A phenylalanine stands midway along a largely hydrophobic helix of the target, a dinitrogenase iron-molybdenum cofactor biosynthesis domain-containing protein from Thermoprotei. That helix and a shorter helical patch beside it form the site for a 63-residue minibinder. The structures and binding effects described here may be plausible, but all are computed and none has been measured.

Target sequence: MSQVICTTVDEDLSFNLFSRARYLILVRDGVIIHREINPALSSVSKRPMVASRCVELGADVVIAPHGSLCFPSYQILRKAGVGIYAINVGERLNVDLTRASKHVDLGEVIYSSFLAVKERIMEAVFHEQ

Starting binder: MSLKEKLRKIAAEGVKKGNESGLEEAFEEFFELVKEEGPTEEEMEDVFEVLEEYEEAALEKAR

Predicted complex (target, then binder):
Amino acid sequence: MSQVICTTVDEDLSFNLFSRARYLILVRDGVIIHREINPALSSVSKRPMVASRCVELGADVVIAPHGSLCFPSYQILRKAGVGIYAINVGERLNVDLTRASKHVDLGEVIYSSFLAVKERIMEAVFHEQ
Amino acid sequence: MSLKEKLRKIAAEGVKKGNESGLEEAFEEFFELVKEEGPTEEEMEDVFEVLEEYEEAALEKAR
Repeated sequence: MSQVICTTVDEDLSFNLFSRARYLILVRDGVIIHREINPALSSVSKRPMVASRCVELGADVVIAPHGSLCFPSYQILRKAGVGIYAINVGERLNVDLTRASKHVDLGEVIYSSFLAVKERIMEAVFHEQ
Repeated sequence: MSLKEKLRKIAAEGVKKGNESGLEEAFEEFFELVKEEGPTEEEMEDVFEVLEEYEEAALEKAR
């Protein structure tokens, strides 16, 4: 059985962060079989919206663009038994995903979580210049 | 001292300093310690909990 991949992309089909990308898509056998406006863009509560939606849509695999996979999102996907991979932001969807993506480890989750918190603190505390 | 306690100590020092460089140094030290310790998924719940506590404390001090 072919796997259903869930991920987020911009209009030009380049991978972008769960928090910023235009679309959430499902891909099977290299074909987009589902496309919707990224749910993270339309909600004030944006915490793990993409991960939850991917599970709800029945994805077998999630590709999390680097920096997207904070710990709550990781927990949702792990609990659902979904395979988790990362890819560089800006890669195009037509790239060979087996070569361009890599298994997510806890290092990616740690990095993504720290980056999100650091950016929020720095924005809130020091951005007023 | 447990990983959680070490992380709380680092976070508390960063909040105490409260300036950009102090918070940045605390983030770097926190990240390096977590990398060195190689936490399990269960331990990551503690790591994330401390990270959230740090965010709350830093934001509260800024008020």

The phenylalanine is the target's Phe114, and side chains from the binder's second and third helices gather around it. To one side lie the target's Ile110, Phe71 and Arg78; to the other, Val117, Lys118, Ile121 and Phe126. Each step makes one or more substitutions in the parent, the best binder so far, which at first is the starting design. Substitutions are carried forward only when the variant becomes the new parent.

## Step 1: Position 30

Changing phenylalanine 30 to aspartate leaves predicted binding about the same. Both side chains reach from the second helix to the target's Phe114. A carboxylate is ordinarily a poor partner for an aromatic face, so the tolerance suggests that the original ring contributes little here. The parent is retained.

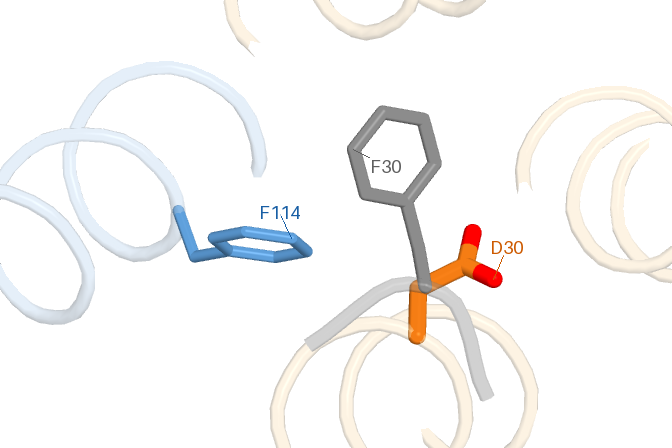
Phenylalanine 30 to aspartate beside the target's Phe114, with the old side chain in gray, the new one in orange and the target in blue. The close-ups each come from a single predicted structure, whose polar contacts are dashed; the discussion ignores those that don't recur across predictions.

## Step 2: Position 45

Glutamate 45 to arginine, in the third helix, is expected to have little effect on affinity. Either residue lies against the target's Phe71, probably through the methylene groups they have in common, which would explain why the sign of the charge hardly matters. The substitution is not kept.

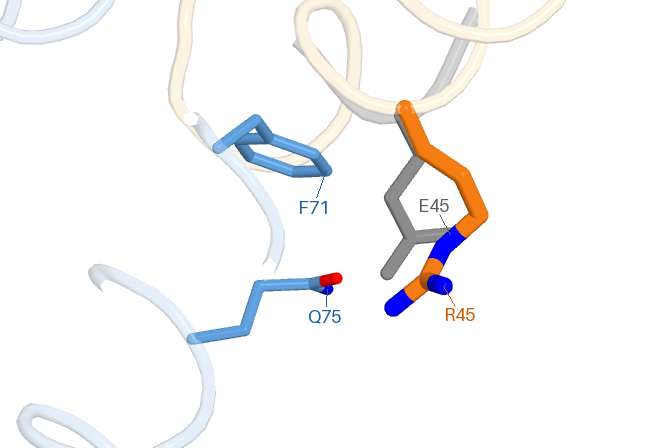
Glutamate 45 to arginine, with the target's Phe71 and Gln75.

## Step 3: Position 48

With phenylalanine 48 changed to leucine, the variant is a poorer predicted binder. The ring extends from the third helix across the target's Phe71, Pro72 and Ser113, bridging the short patch and the long helix. Leucine reaches only Phe71, and the binder's Glu41 and Glu45 lose their packing against the target's Tyr74 and Phe71, respectively. Leucine appears too short for the span, and Phe48 stays.

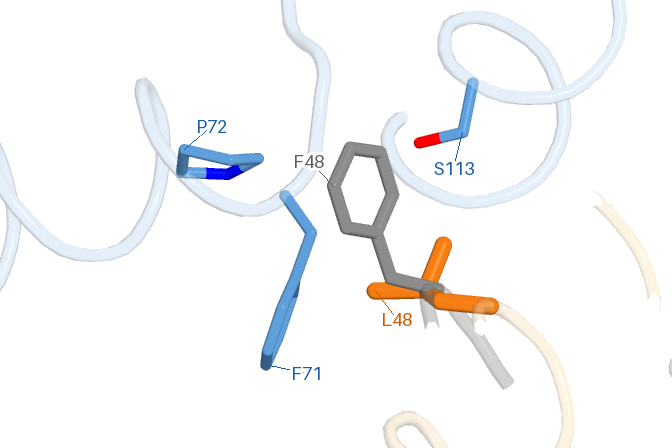
Phenylalanine 48 to leucine, with the target's Phe71, Pro72 and Ser113.

## Step 4: Positions 27, 41 and 48

Phenylalanine 27 to leucine, glutamate 41 to lysine and phenylalanine 48 to leucine are together predicted to diminish binding greatly. The variant cannot be placed reliably on the target, so its contacts are unknown. In the parent, Phe27 of the second helix covers the target's Phe114, Val117 and Lys118, while Glu41 of the third forms a salt bridge with the target's Arg78. Lysine could repel that arginine and compound the cost of Leu48, but the shares cannot be separated. All are discarded.

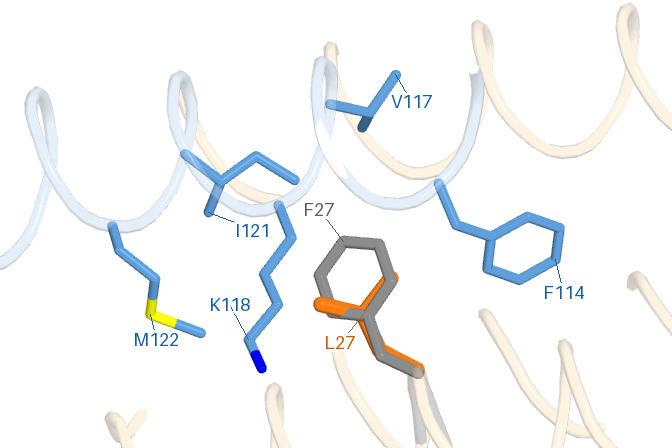
Phenylalanine 27 to leucine, superimposed on the parent's pose, with the target's Phe114, Val117, Lys118, Ile121 and Met122.

## Step 5: Position 30

Phenylalanine 30 to methionine is predicted to boost binding. Methionine keeps the contact with the target's Phe114, and the binder's Val47 now meets that ring too. Farther along, the binder's Glu55 settles against the target's Arg120, while it and Leu51 lose touch with the target's Val117. Since aspartate did as well as phenylalanine, hydrophobicity alone is an unlikely explanation; a flexible, nonpolar chain may let its neighbours fit better around Phe114. This variant becomes the parent.

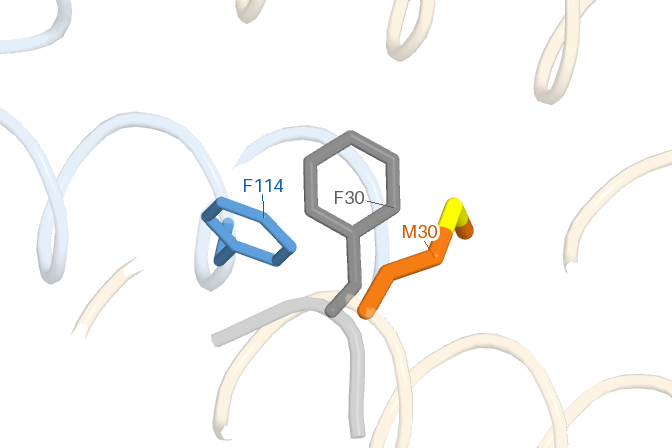
Phenylalanine 30 to methionine, with the target's Phe114.

## Step 6: Position 39

The modelled interface deteriorates on changing proline 39 to glycine. From the loop between the second and third helices, proline rests on the target's Ile110. Glycine gives up that contact and only grazes the target's Leu106. It may also loosen a turn that the proline ring holds in shape. Pro39 is retained.

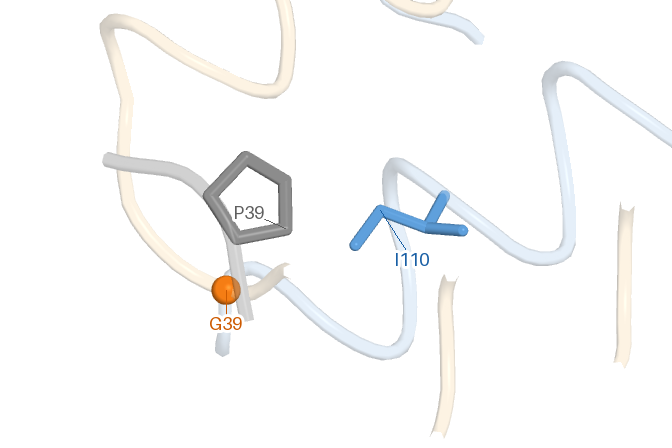
Proline 39 to glycine, with the target's Ile110.

## Step 7: Positions 24, 31 and 48

Combining glutamate 24 to glutamine, phenylalanine 31 to tryptophan and phenylalanine 48 to glutamate gives a much poorer predicted binder. In the second helix, Gln24 only brushes the target's Lys118 and Met122, where Glu24 lay against Met122, and Trp31 preserves the contacts with the target's Ile110, Tyr111 and Phe114. Glu48 still meets the target's Pro72 and hydrogen-bonds to Ser113, but loses Phe71. Placing a charge in this mostly nonpolar spot is a likely cost, although the step does not isolate it. The parent stands.

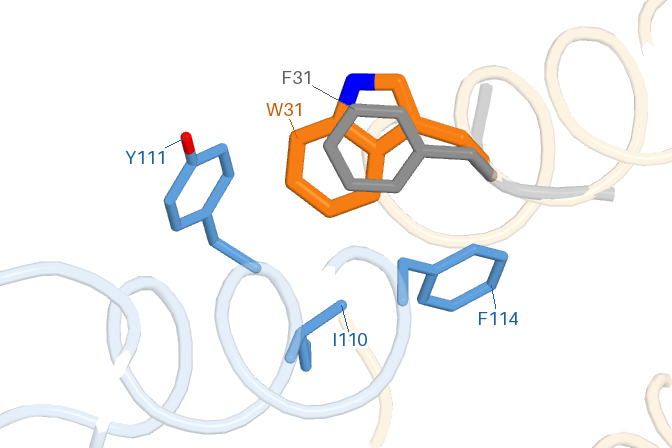
Phenylalanine 31 to tryptophan, with the target's Ile110, Tyr111 and Phe114.

## Step 8: Position 24

Shortening glutamate 24 to aspartate makes no appreciable difference to expected affinity. Packing against the target's Met122 gives way to a salt bridge with Lys118. Ion pairs near a protein's surface compete with water, so the new one may simply offset the lost contact. Glutamate remains.

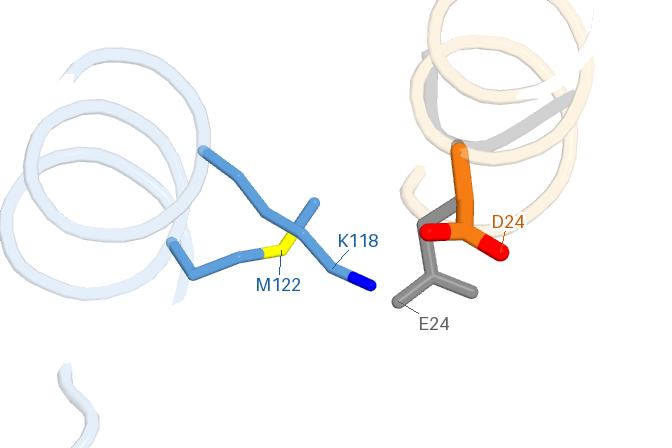
Glutamate 24 to aspartate, with the target's Lys118 and Met122.

## Step 9: Position 20

Glutamate 20 to arginine is expected to enhance affinity. This second-helix position still lies against the target's Phe126 and now adds a salt bridge to Glu128, while the binder's Leu51 regains the target's Val117. Arginine seems suited to this edge of the site, offering a long stem to the ring and a positive tip where two acids may previously have repelled each other. Arg20 joins Met30 in the parent.

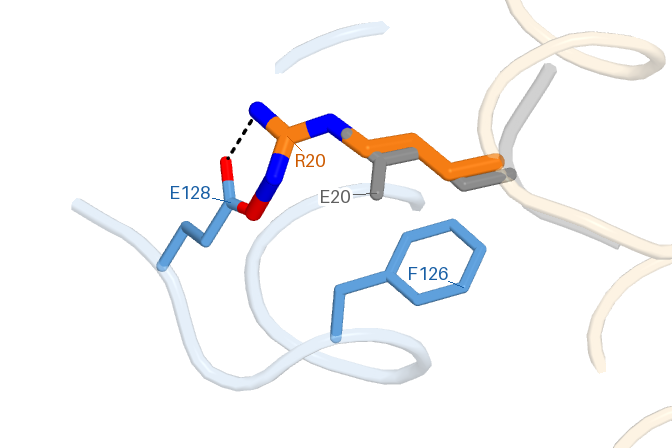
Glutamate 20 to arginine, with the target's Phe126 and Glu128.

## Step 10: Position 48

Phenylalanine 48 to glycine is predicted to diminish binding. The contacts with the target's Phe71, Pro72 and Ser113 vanish, and glycine makes no lasting ones in their place. The substitution probably leaves a gap at the interface and may weaken the third helix as well. It is dropped.

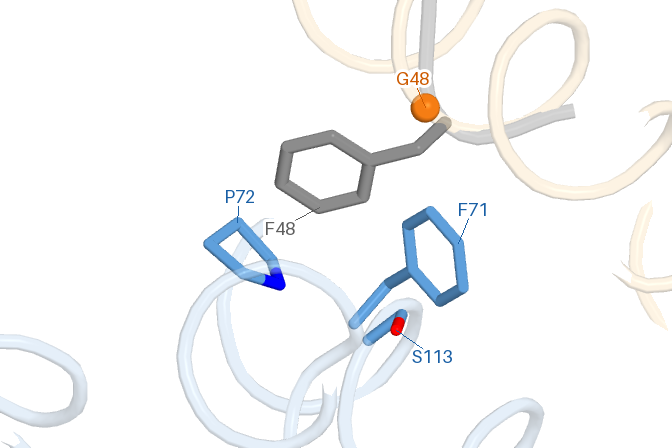
Phenylalanine 48 to glycine, with the target's Phe71, Pro72 and Ser113.

## Step 11: Position 58

Changing alanine 58 to proline is expected to reduce affinity sharply. The contacts do not explain this: either residue touches the target's Ile121, and only modest rearrangements occur elsewhere. The likelier cause lies in the backbone, because proline lacks the amide hydrogen needed for helical hydrogen bonding and could distort the third helix. The parent is unchanged.

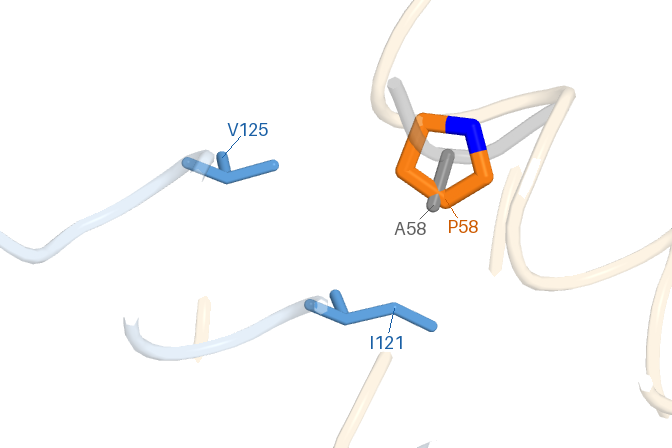
Alanine 58 to proline, with the target's Ile121 and Val125.

## Step 12: Positions 45, 58 and 59

Glutamate 45 to phenylalanine, alanine 58 to methionine and leucine 59 to lysine arrive together, and the modelled interface improves. Where alanine met only the target's Ile121, Met58 extends to Val125 and Phe126 as well. Phe45 brings an aromatic ring to the existing contact with the target's Phe71, and Lys59 rests on the target's Ala124 as leucine did.

The second helix also adjusts: Arg20 replaces Glu24 against the target's Met122, Leu23 reaches the target's Lys118, and Glu28 loses a salt bridge to that lysine. Broader nonpolar coverage is a reasonable explanation for the gain, though no single substitution can be credited. All three pass into the new parent.

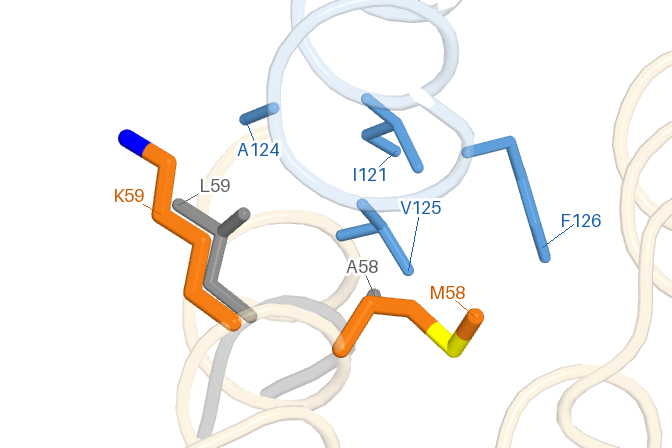
Alanine 58 to methionine and leucine 59 to lysine, with the target's Ile121, Ala124, Val125 and Phe126.

## Step 13: Position 23

Leucine 23 to methionine yields a predicted binder on a par with the parent. From the second helix, either side chain nestles among the target's Lys118, Ile121, Met122 and Phe126, as might be expected of nonpolar residues of similar volume. The binder's Glu24 and Val47 lose some packing without evident cost. Leucine stays.

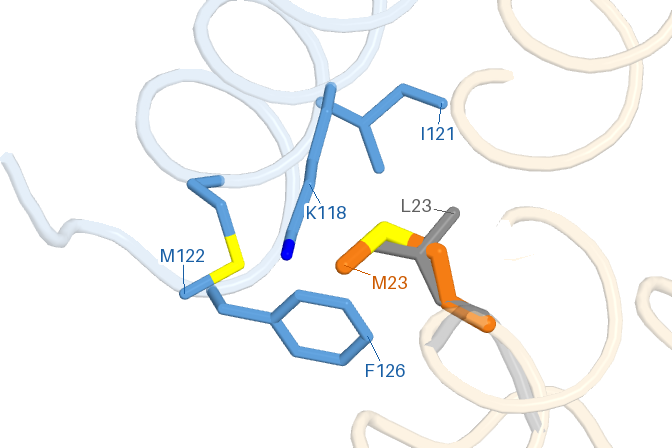
Leucine 23 to methionine, with the target's Lys118, Ile121, Met122 and Phe126.

## Step 14: Positions 41, 44 and 47

With glutamate 41 to methionine, methionine 44 to glutamine and valine 47 to isoleucine, the modelled interface deteriorates badly. Met41 finds no stable partner, forfeiting the salt bridge to the target's Arg78 and the contact with Tyr74. The polar Gln44 keeps the target's Leu106 but loses Phe71 and Ile110, while Ile47 still meets the target's Phe114. The binder's Pro39 and Phe48 also shed contacts, suggesting that the start of the third helix sits less snugly. The individual effects are unresolved, and none of the substitutions is kept.

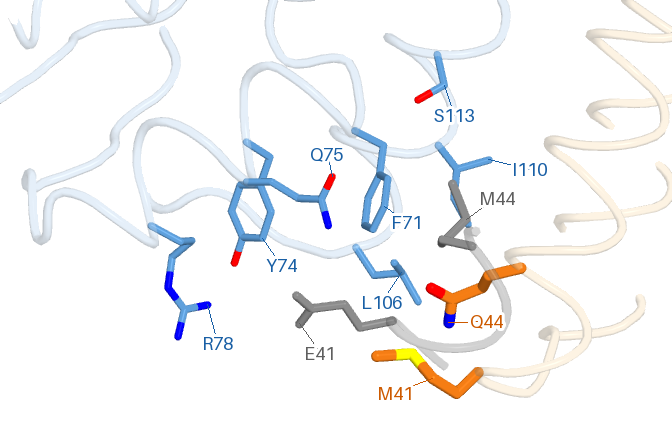
Methionine 44 to glutamine and glutamate 41 to methionine, with target residues including Phe71, Tyr74, Arg78, Leu106 and Ile110.

## Step 15: Position 27

Phenylalanine 27 to methionine is predicted to leave binding essentially unchanged. Methionine holds on to the target's Phe114, Val117 and Lys118, though not Ile121. A flexible nonpolar chain apparently covers enough of this surface to stand in for the ring. The parent keeps Phe27.

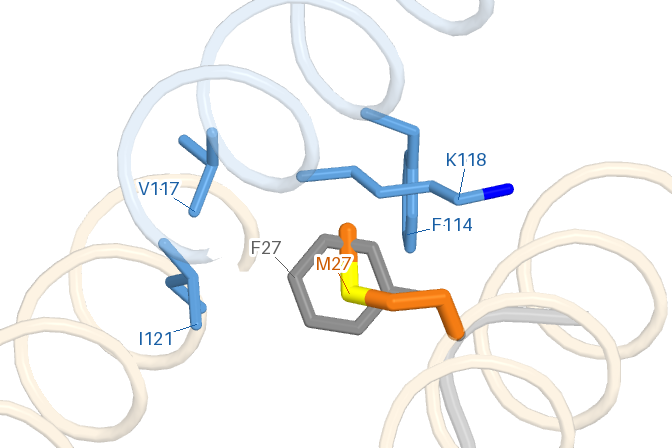
Phenylalanine 27 to methionine, with the target's Phe114, Val117, Lys118 and Ile121.

## Step 16: Position 27

Made alone, phenylalanine 27 to leucine has little effect on expected affinity. Leucine touches the target's Phe114 and Lys118 but falls short of Val117 and Ile121, so those contacts seem dispensable at this position. The result hints that the other substitutions drove the loss in step 4, although the parent has changed since then. Leu27 is not adopted.

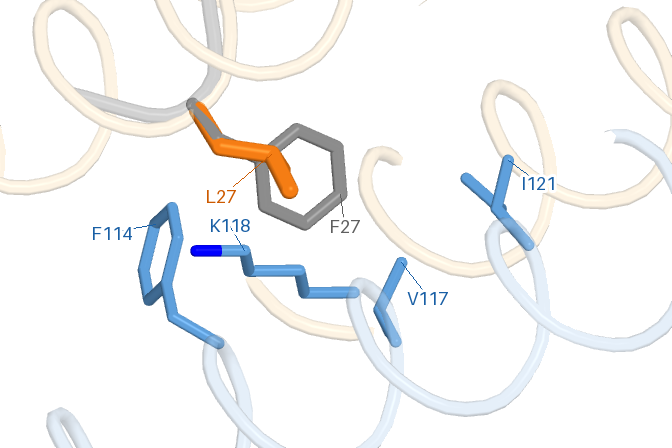
Phenylalanine 27 to leucine, with the target's Phe114, Val117, Lys118 and Ile121.

## Step 17: Position 23

Enlarging leucine 23 to phenylalanine neither boosts nor diminishes predicted binding appreciably. The ring has the same target partners, Lys118, Ile121, Met122 and Phe126. Nearby, the binder's Glu24 loses its salt bridge to Lys118 and Phe27 leaves Ile121, while Ala62 gains the target's Val125. The extra bulk seems only to redistribute contacts, and the parent stands.

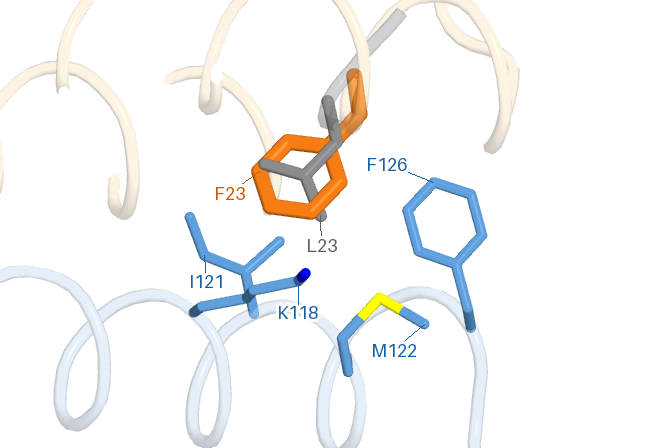
Leucine 23 to phenylalanine, with the target's Lys118, Ile121, Met122 and Phe126.

## Step 18: Positions 31, 48 and 59

Phenylalanine 31 to leucine, phenylalanine 48 to methionine and lysine 59 to threonine together leave expected affinity about level. Leu31 keeps the target's Tyr111 and Phe114 but loses Ile110, and Thr59 trades the target's Ala124 for a glancing contact with Val125. Met48 gives up the target's Pro72 and Val117 yet still stretches from Phe71 to Ser113, which leucine, glutamate and glycine did not. That reach may explain the tolerance, though the accompanying substitutions could mask a cost. The variant is set aside.

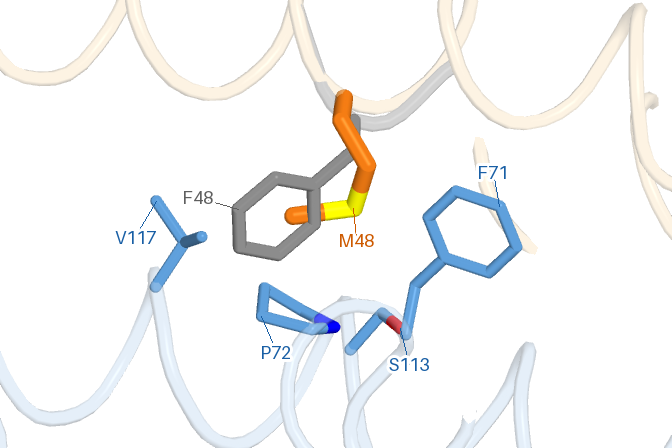
Phenylalanine 48 to methionine, with the target's Phe71, Pro72, Ser113 and Val117.

## Step 19: Position 23

On trimming leucine 23 to valine, predicted binding holds steady. Valine retains the target's Ile121 and Met122 but no longer reaches Lys118 or Phe126. Taken with methionine and phenylalanine, it suggests that this position accepts nonpolar side chains over a wide range of sizes. Leu23 remains.

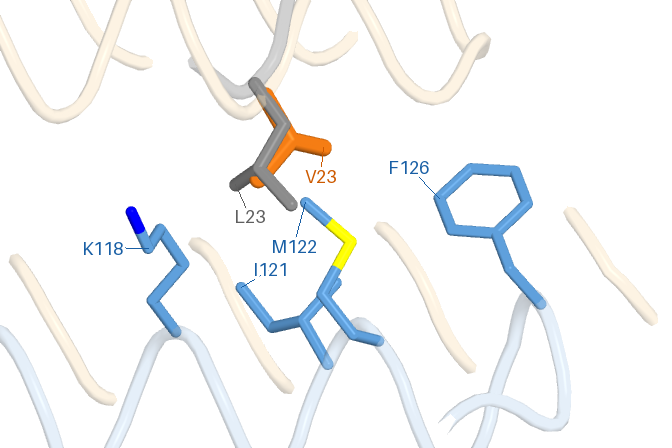
Leucine 23 to valine, with the target's Lys118, Ile121, Met122 and Phe126.

## The resulting design

The best design is the parent formed in step 12, a far better predicted binder than the starting sequence, with a confidently modelled interface. It carries glutamate 20 to arginine, phenylalanine 30 to methionine, glutamate 45 to phenylalanine, alanine 58 to methionine and leucine 59 to lysine.

Final binder: MSLKEKLRKIAAEGVKKGNRSGLEEAFEEMFELVKEEGPTEEEMFDVFEVLEEYEEAMKEKAR

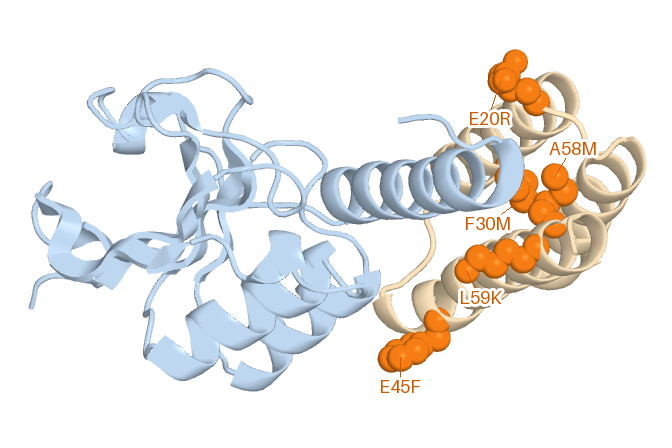
The final complex, with the target in pale blue, the binder in pale orange and the side chains that differ from the start as orange spheres.

## What the target asks of a binder

The predictions favor a continuous nonpolar face with complementary charges at its edges. Binder positions 27, 30, 31, 34, 47 and 51 enclose the target's Phe114, and methionine is the best of the residues tried at 30. Position 48 calls for a large nonpolar side chain spanning the target's Phe71 and Ser113: phenylalanine, or possibly methionine. Proline is preferred to glycine at 39, against the target's Ile110. Phe45 and Met58 extend the nonpolar face in opposite directions, although they are supported only as a group with Lys59.

At the edges, the predictions favor arginine at 20, facing the target's Glu128. Combined substitutions also argue for keeping Glu41 opposite the target's Arg78 and Met44 against its Phe71 and Ile110. There is more latitude at 23 and 27, which accept several nonpolar shapes, and at 24, which accepts either acid. The changes to avoid are a short or charged residue at 48, glycine at 39, proline in the helix at 58, and the joint loss of the acid at 41 and the nonpolar chain at 44.